# Nanobody variants against the molybdopterin synthase sulfur carrier subunit

The target is the molybdopterin synthase sulfur carrier subunit from Actinomycetes.

Target sequence: MADGTKAVEVRYFAAAEAVTGIRSEVVHLTARADLRELRTVLVDRHGPDLGRILAVAGYLLGPAADGRGDGEFTRELSTKVGARVDVMPPFAGG

Starting nanobody, numbered sequentially along the chain: ELQLVESGGGLVQAGGSLTVSCAASGDVFLIFLMGWSRQAPGKERELVAEIDRKDNTAYADTVKGRFTISRDNAKNTLYLQMNSLKPEDTAMYYCAAATLRGGYGSPHWGQGTQVTVSG

Structure prediction before any mutation:
Amino acid sequence: MADGTKAVEVRYFAAAEAVTGIRSEVVHLTARADLRELRTVLVDRHGPDLGRILAVAGYLLGPAADGRGDGEFTRELSTKVGARVDVMPPFAGG
Amino acid sequence: ELQLVESGGGLVQAGGSLTVSCAASGDVFLIFLMGWSRQAPGKERELVAEIDRKDNTAYADTVKGRFTISRDNAKNTLYLQMNSLKPEDTAMYYCAAATLRGGYGSPHWGQGTQVTVSG
């Protein structure tokens, strides 16, 4: 099976945007990727400062490939990712 | 449009209790996450507690066991019950909400309510 079987748009907010220096990017993940795989990929790209942010972040997930709802918020890393993930640091200043 | 109005702040003795409230109005059905943050003079705003649509909660380590976040969906109101208050809990307490409609991830903030803990 080819690597990069799904493209996932990652959007960064608040402290995550500040640390990465970008508002969004596309990463390619395995078809069965969960938030744990995503976190590993993002820390590898952006370094340990992002790792510290992700340790306390929540995630807003976009639609699953099967078209199930939009906007599910979770902190559970075993949750499968769809086409879009928003990295949401805690409500700590703007 | 969403509006958040905090209330219930005041002066309280150390060891005492206080509940602050946040009334939400407008596009409340779009809210997927609510929370409380606080800012003491000369410090950066910090998270206190968050609650999602499924009632999963998260708390700052400094308030765990003392503070409880809850909400009443019928009244569109978020609460923070603060017990065993300490002088270091003195801060302006802000309600925050994140919504699903356009501009996701940019929280809406209330005006804040002051909590002052003496003693």
């Amino acid at each position: 099976m080819a690597d990069g079987t799904k493209a996932v748009e990652v959007r960064y907010f608040a402290a995550a945007e500040a640390v990465t220096g970008i508002r969004s990017e596309v990463v390619h993940l395995t078809a069965r990727a969960d938030l744990r795989e995503l976190r590993t990929v993002l820390v590898d790209r952006h370094g340990p400062d992002l790792g510290r942010i992700l340790a306390v972040a929540g995630y807003l997930l976009g639609p699953a490939a099967d078209g199930r709802g939009d906007g599910e918020f979770t902190r559970e890393l075993s949750t499968k990712v769809g086409a879009r993930v928003d990295v949401m640091p805690p409500f700590a200043g703007g | 449009e969403l509006q958040l109005v905090e209330s219930g702040g005041g002066l309280v003795q150390a060891g005492g209790s206080l509940t602050v409230s946040c009334a939400a109005s407008g596009d409340v059905f779009l809210i997927f996450l609510m929370g409380w943050s606080r800012q003491a003079p000369g410090k950066e705003r910090e998270l206190v507690a968050e609650i999602d649509r499924k009632d999963n909660t998260a708390y700052a380590d400094t308030v765990k066991g003392r503070f409880t976040i809850s909400r009443d969906n019928a009244k569109n109101t978020l609460y923070l019950q603060m017990n065993s208050l300490k002088p270091e809990d003195t801060a302006m307490y802000y309600c925050a909400a994140a919504t699903l409609r356009g501009g996701y991830g940019s929280p809406h903030w209330g005006q804040g309510t002051q909590v002052t803990v003496s003693g």

Every structure and every effect on binding here is a computational prediction, not a measurement.

## CDR1 side chains

Consider mutating the binder's leucine 33 to isoleucine, which is predicted to worsen binding. The mutation keeps the side chain's size and greasiness but moves its branch next to the backbone. Neither this variant nor the starting design can be placed reliably on the target, so contacts cannot explain the difference. Leu33 stays.

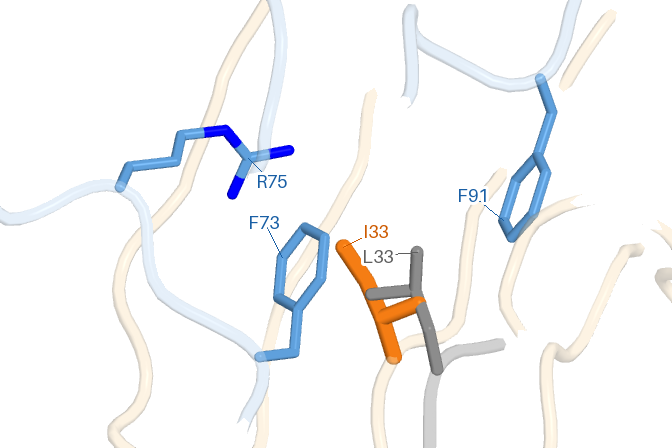
Binder leucine 33 to isoleucine, with the old side chain in gray, the new one in orange, and target Phe73, Arg75 and Phe91 in blue. The close-ups each come from a single predicted structure, whose polar contacts are dashed; a bond that most other predictions lack is treated as absent in the text.

With the binder's phenylalanine 32 mutated to tyrosine, predicted binding is worse than for the starting design. Tyrosine adds a hydroxyl, which is generally costly to bury without a hydrogen-bond partner. That is only a possible reason, since the binding geometry is uncertain both before and after. The starting design remains the best design so far.

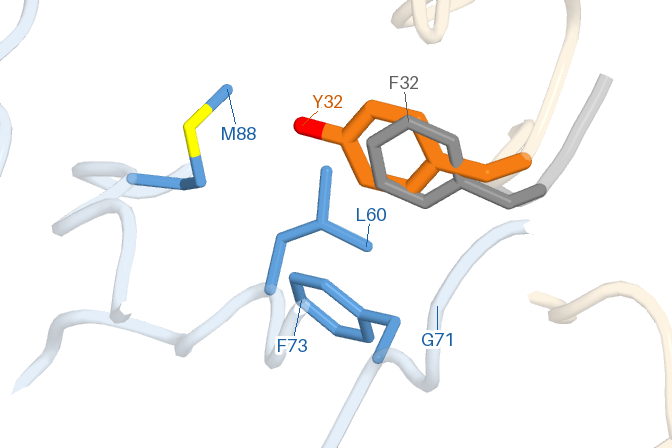
Binder phenylalanine 32 to tyrosine, shown with target Leu60, Gly71, Phe73 and Met88.

## CDR3 and CDR2 at the target surface

Checked in silico, alanine 98 to methionine with glycine 105 to valine looks like a binder upgrade. The previously uncertain complex now has a defined arrangement, in which binder Met98 lies against target Met88 and Phe91, and binder Val105 rests on target Phe13. Both mutations give CDR3 more nonpolar surface, which plausibly lets it cover hydrophobic residues that alanine and glycine could hardly reach. The credit cannot be divided between them, and both are carried forward.

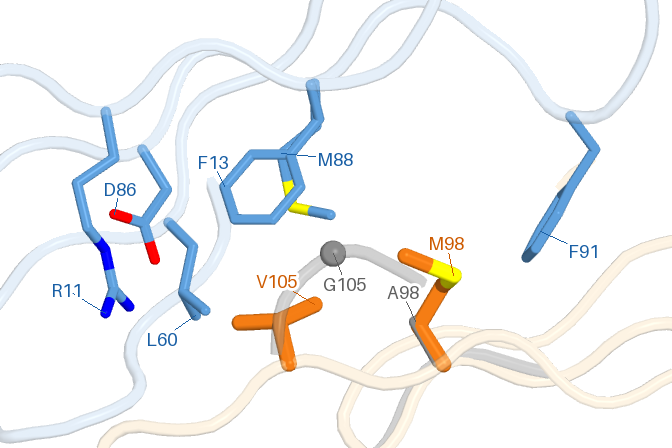
Binder alanine 98 to methionine and glycine 105 to valine, with target residues including Phe13, Leu60, Met88 and Phe91.

Relative to the best design so far, alanine 58 to phenylalanine in CDR2 is predicted to strongly favor complex formation. The alanine only grazes target Arg75, whereas the ring packs against target Val56, Arg75 and Pro90. Binder Glu50 also picks up a contact with target Pro90. The likely explanation is that the ring fills unused space, since valine, proline and the long arginine side chain all offer good surfaces for an aromatic group. Phe58 is kept.

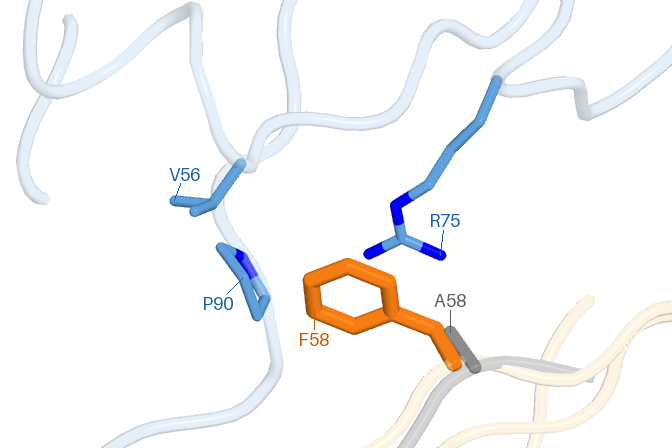
Binder alanine 58 to phenylalanine, shown with target Val56, Arg75 and Pro90.

## Around target Phe73, Phe91 and Leu60

Applied to the best design so far, leucine 33 to tyrosine strongly disfavors modelled binding. Binder Leu33 sits against target Phe73 and Phe91, and with tyrosine there the nanobody no longer has a dependable placement. Another ring might seem a natural partner for those phenylalanines, but tyrosine is longer, more rigid and polar at its tip, so it probably fits the space poorly. Leucine is retained.

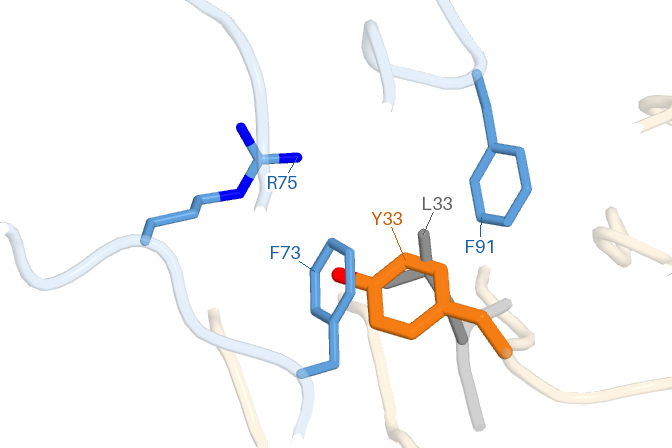
Binder leucine 33 to tyrosine, shown with target Phe73, Arg75 and Phe91.

Consider leucine 33 to methionine together with methionine 34 to leucine, a swap expected to make binding much worse. Beforehand, binder Leu33 contacts target Phe73 and Phe91, while binder Met34 only brushes the latter. Afterward, the complex is too uncertain to read contacts from. The loop's composition is unchanged, which suggests that the shape at each position matters beyond overall hydrophobicity. Either mutation could be responsible, and neither is kept.

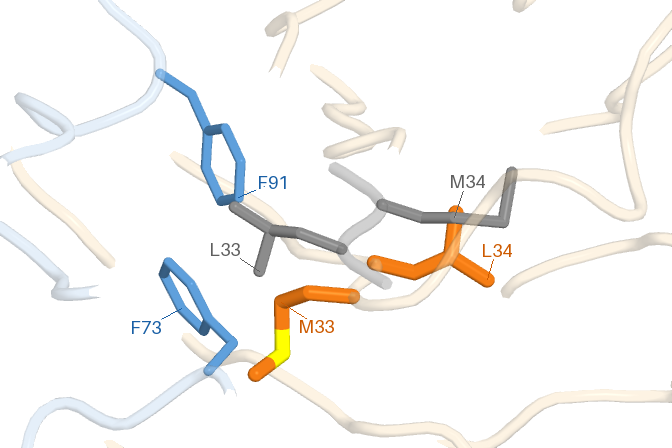
Binder leucine 33 to methionine and methionine 34 to leucine, shown with target Phe73 and Phe91.

Under the CDR3 mutations leucine 100 to phenylalanine and valine 105 to proline, computed binding is far better. Binder Leu100 touches only target Leu60, while Phe100 extends to target Asp70 and Gly71 as well. Binder Pro105 keeps valine's contact with target Phe13 and adds target Leu60 and Met88. Next door, binder Tyr104 now leans on target Arg11.

The loop thus covers more of the target's strands, and proline may also help by restricting the backbone to a suitable shape. Neither mutation is tested alone, so the gain belongs to the pair, and both are carried forward.

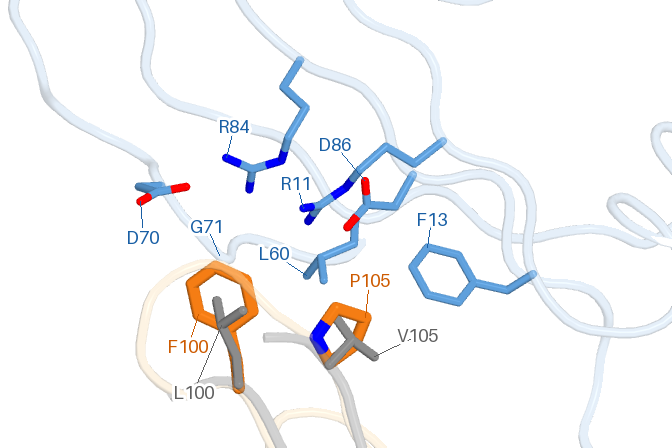
Binder leucine 100 to phenylalanine and valine 105 to proline, with target residues including Arg11, Phe13, Leu60, Asp70 and Gly71.

## The CDR2 and CDR3 contact patches

In silico, glutamate 50 to phenylalanine with methionine 98 to isoleucine looks like a major binder downgrade. Binder Glu50 forms a salt bridge with target Arg75, packs against target Pro90 and Phe91, and hydrogen bonds to the Phe91 backbone. Binder Met98 covers target Met88 and Phe91. The variant has no trustworthy docked arrangement. Phenylalanine cannot replace glutamate's polar interactions, and isoleucine lacks methionine's reach, so either could contribute. Both mutations are dropped.

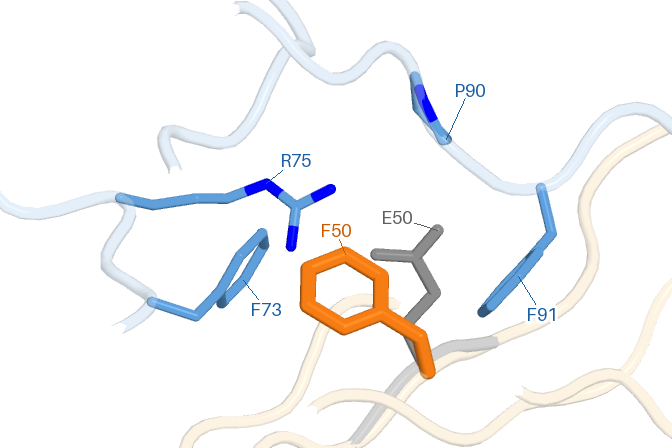
Binder glutamate 50 to phenylalanine, overlaid on the earlier design's pose, with target Phe73, Arg75, Pro90 and Phe91.

Compared with the best design so far, aspartate 52 to methionine plus proline 105 to leucine is predicted to strongly disfavor complex formation. Binder Asp52 makes only glancing contact with target Phe73, whereas binder Pro105 nestles against target Phe13, Leu60 and Met88. With both replaced, the nanobody's position becomes uncertain. Losing the compact proline is a tempting explanation, but a residue with little target contact can still shape its own loop. Asp52 and Pro105 stay.

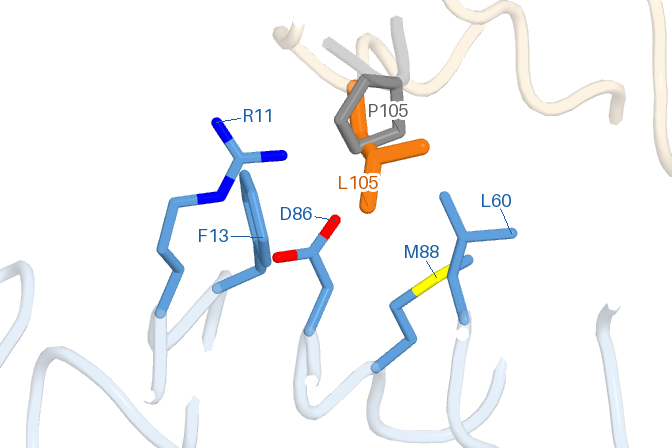
Binder proline 105 to leucine, shown with target Arg11, Phe13, Leu60, Asp86 and Met88.

Introduced into the best design so far, phenylalanine 58 to leucine with phenylalanine 100 to glycine disfavors predicted binding. Binder Leu58 still reaches target Arg75 and Pro90 but loses Val56. Binder Gly100 has no lasting contact where the ring covered target Leu60, Asp70 and Gly71. The hydrogen bonds from binder framework residues Ser37 and Leu47 to the target Phe91 backbone also disappear. Trimming both rings seems to loosen the interface beyond the mutated sites, and the phenylalanines are retained.

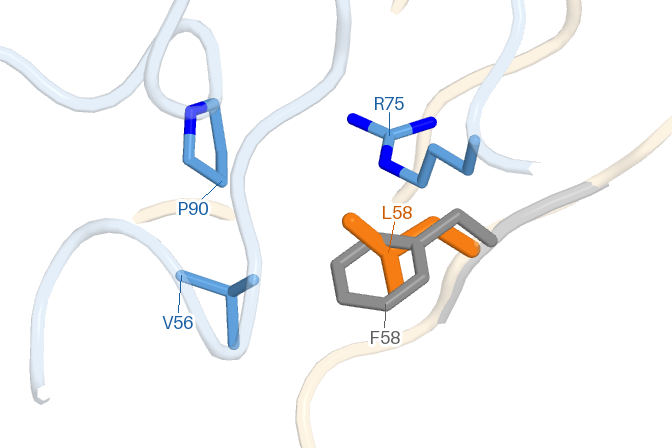
Binder phenylalanine 58 to leucine, shown with target Val56, Arg75 and Pro90.

## Facing target Phe73 and Arg75

Consider leucine 33 to aspartate, which is predicted to worsen binding sharply. The leucine's packing against target Phe73 and Phe91 gives way to a complex with no reliable geometry. Aspartate is branched much like leucine, but its charge would have to shed water beside nonpolar rings that offer little in return. Together with the isoleucine and tyrosine variants, this suggests that the site needs both leucine's shape and its nonpolar character. Leu33 stays.

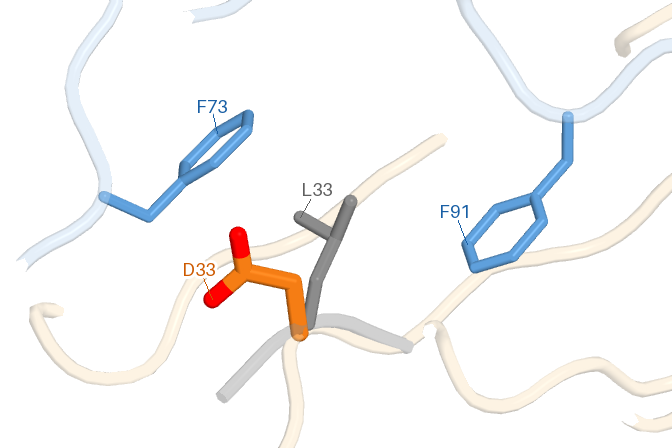
Binder leucine 33 to aspartate, overlaid on the earlier design's pose, with target Phe73 and Phe91.

Under methionine 34 to glutamine and aspartate 52 to phenylalanine, modelled binding is far worse. Binder Gln34 skims target Phe91 just as methionine does. Binder Phe52 packs against target Phe73, which aspartate hardly reaches, and binder Arg53 gains contact with target Glu72.

However, binder Leu47 stops packing against target Phe91, and binder Glu50 loses both its contact with target Pro90 and its hydrogen bond to the Phe91 backbone. The new contacts apparently come at the expense of more valuable ones, which is a good reason to look beyond the residue you mutate. The pair is not kept.

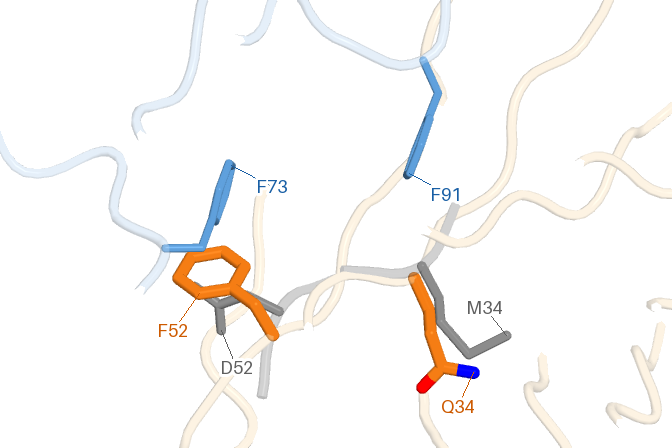
Binder methionine 34 to glutamine and aspartate 52 to phenylalanine, shown with target Phe73 and Phe91.

Checked computationally, phenylalanine 58 to glutamate with glycine 103 to glutamate looks like a large step down for the binder. Binder Glu58 touches target Arg75 without forming a salt bridge, and the ring's contacts with target Val56 and Pro90 are gone. Binder Glu103 simply keeps glycine's backbone hydrogen bond to target Arg11. Elsewhere, binder Arg53 gains a salt bridge with target Asp70, while binder Leu47 loses its backbone hydrogen bond with target Phe91. Putting acids near arginines does not seem to repay the lost packing, and both mutations are discarded.

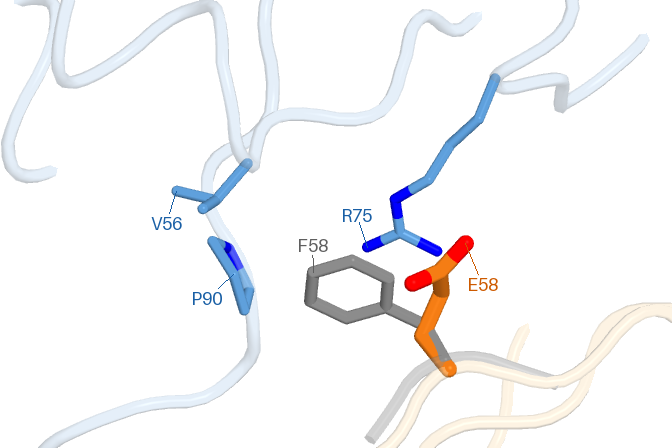
Binder phenylalanine 58 to glutamate, shown with target Val56, Arg75 and Pro90.

Relative to the best design so far, phenylalanine 32 to leucine with phenylalanine 58 to tryptophan is expected to heavily disfavor complex formation. Binder Phe32 spans target Leu60, Phe73 and Met88, but leucine reaches only Leu60. Binder Trp58, despite its size, keeps target Arg75 and loses Val56 and Pro90. Binder Ser37 and Leu47 give up their hydrogen bonds to target Phe91, and binder Glu50 comes away from target Pro90. One replacement may be too small and the other too bulky, though their effects cannot be separated. Both phenylalanines stay.

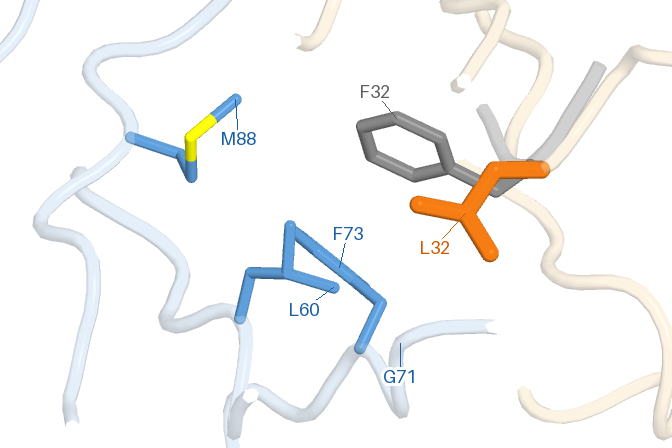
Binder phenylalanine 32 to leucine, shown with target Leu60, Gly71, Phe73 and Met88.

## Near target Phe91 and Arg11

Applied to the best design so far, leucine 33 to tyrosine with glycine 103 to threonine strongly disfavors computed binding. Before the change, binder Leu33 contacts target Phe73 and Phe91, and binder Gly103 makes a backbone hydrogen bond to target Arg11. After it, no placement is convincing. Tyrosine 33 alone is very damaging in an earlier background and could account for this result, so the variant says little about threonine. Neither mutation is carried forward.

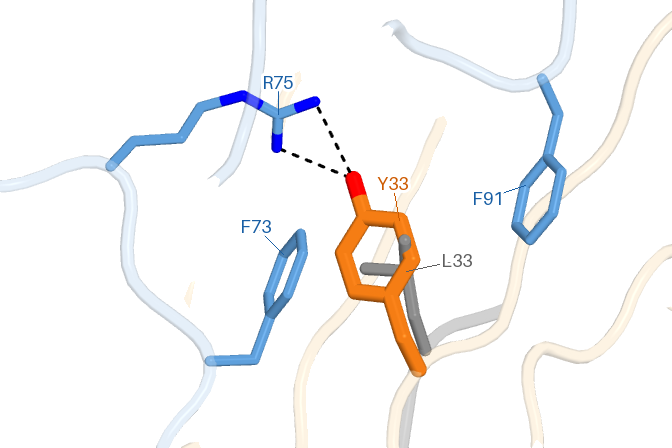
Binder leucine 33 to tyrosine, alongside target Phe73, Arg75 and Phe91.

Consider glycine 35 to serine, which is predicted to weaken binding. Binder Gly35 lies just within reach of target Phe91, while serine makes no consistent target contact. Binder Leu33 also loses its packing against that residue, and binder Ser37 and Leu47 lose their hydrogen bonds to its backbone. Glycine's job here is probably to leave room, so that even a small side chain disturbs how target Phe91 is seated. The binder keeps Gly35.

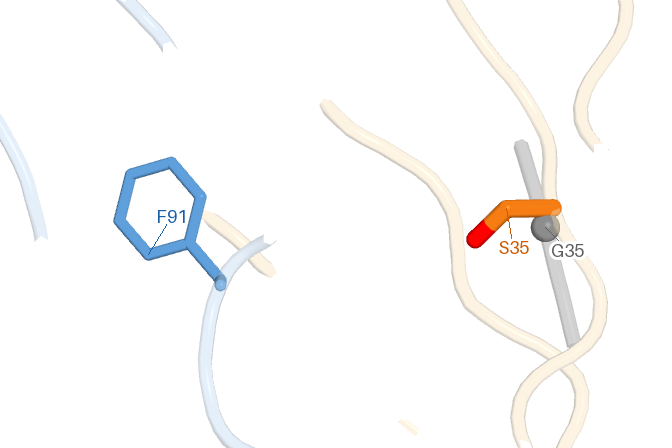
Binder glycine 35 to serine, shown with target Phe91.

With tyrosine 104 mutated to glutamine and proline 105 to tyrosine, predicted binding is far worse. Binder Tyr104 originally lies along target Arg11, and binder Pro105 meets target Phe13, Leu60 and Met88. The variant cannot be positioned with any certainty. As with leucine at 105, a larger and less constrained residue may spoil the loop's fit, but both of those variants carry a second mutation that clouds the cause. The pair is set aside.

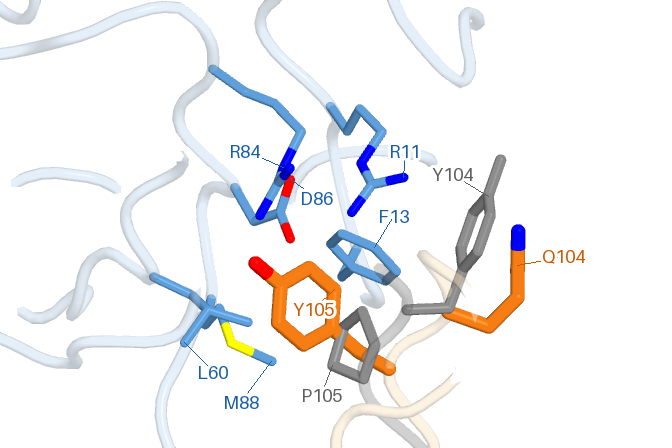
Binder tyrosine 104 to glutamine and proline 105 to tyrosine, overlaid on the earlier design's pose, with target residues including Arg11, Phe13, Leu60 and Met88.

## The interface as a whole

The best design overall differs from the start by Phe58, Met98, Phe100 and Pro105. It is predicted to bind far better than the starting nanobody, and its interface is modelled with confidence.

Final sequence: ELQLVESGGGLVQAGGSLTVSCAASGDVFLIFLMGWSRQAPGKERELVAEIDRKDNTFYADTVKGRFTISRDNAKNTLYLQMNSLKPEDTAMYYCAAMTFRGGYPSPHWGQGTQVTVSG

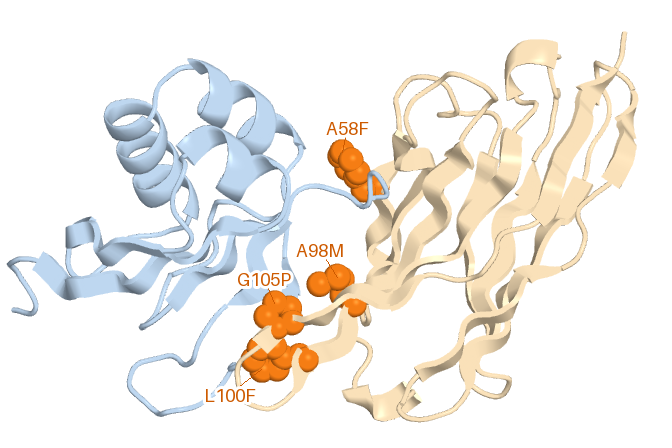
The whole final complex, with the target in pale blue, the binder in pale orange, and side chains that differ from the start as orange spheres.

The predictions favor a binder that encloses target Phe91 and satisfies its backbone. Binder Leu33, Leu47, Glu50, Ala96, Met98 and Trp109 pack around this residue, while Ser37, Leu47 and Glu50 supply hydrogen bonds. The framework continues along the target's tail, with binder Arg45 against target Ala92 and Gly93. In CDR1, leucine is preferred at 33 over isoleucine, tyrosine or aspartate, and glycine at 35 over serine.

Around that center, they favor closely fitted nonpolar side chains: phenylalanine at binder 58 for target Val56, Arg75 and Pro90, phenylalanines at binder 32 and 100 around target Leu60, and proline at binder 105 for target Phe13, Leu60 and Met88. The gain from Phe58 is isolated, whereas support for Met98, Phe100 and Pro105 comes from paired mutations. The modelled salt bridges join binder Glu50 to target Arg75 and binder Lys54 to target Glu72, and binder Gly103 and Tyr104 engage target Arg11.

The predictions argue against putting charge into the hydrophobic patches, trimming the contacting rings, or assuming that a bigger side chain will pack better. Above all, avoid gaining a contact elsewhere at the cost of the packing and backbone hydrogen bonds around target Phe91.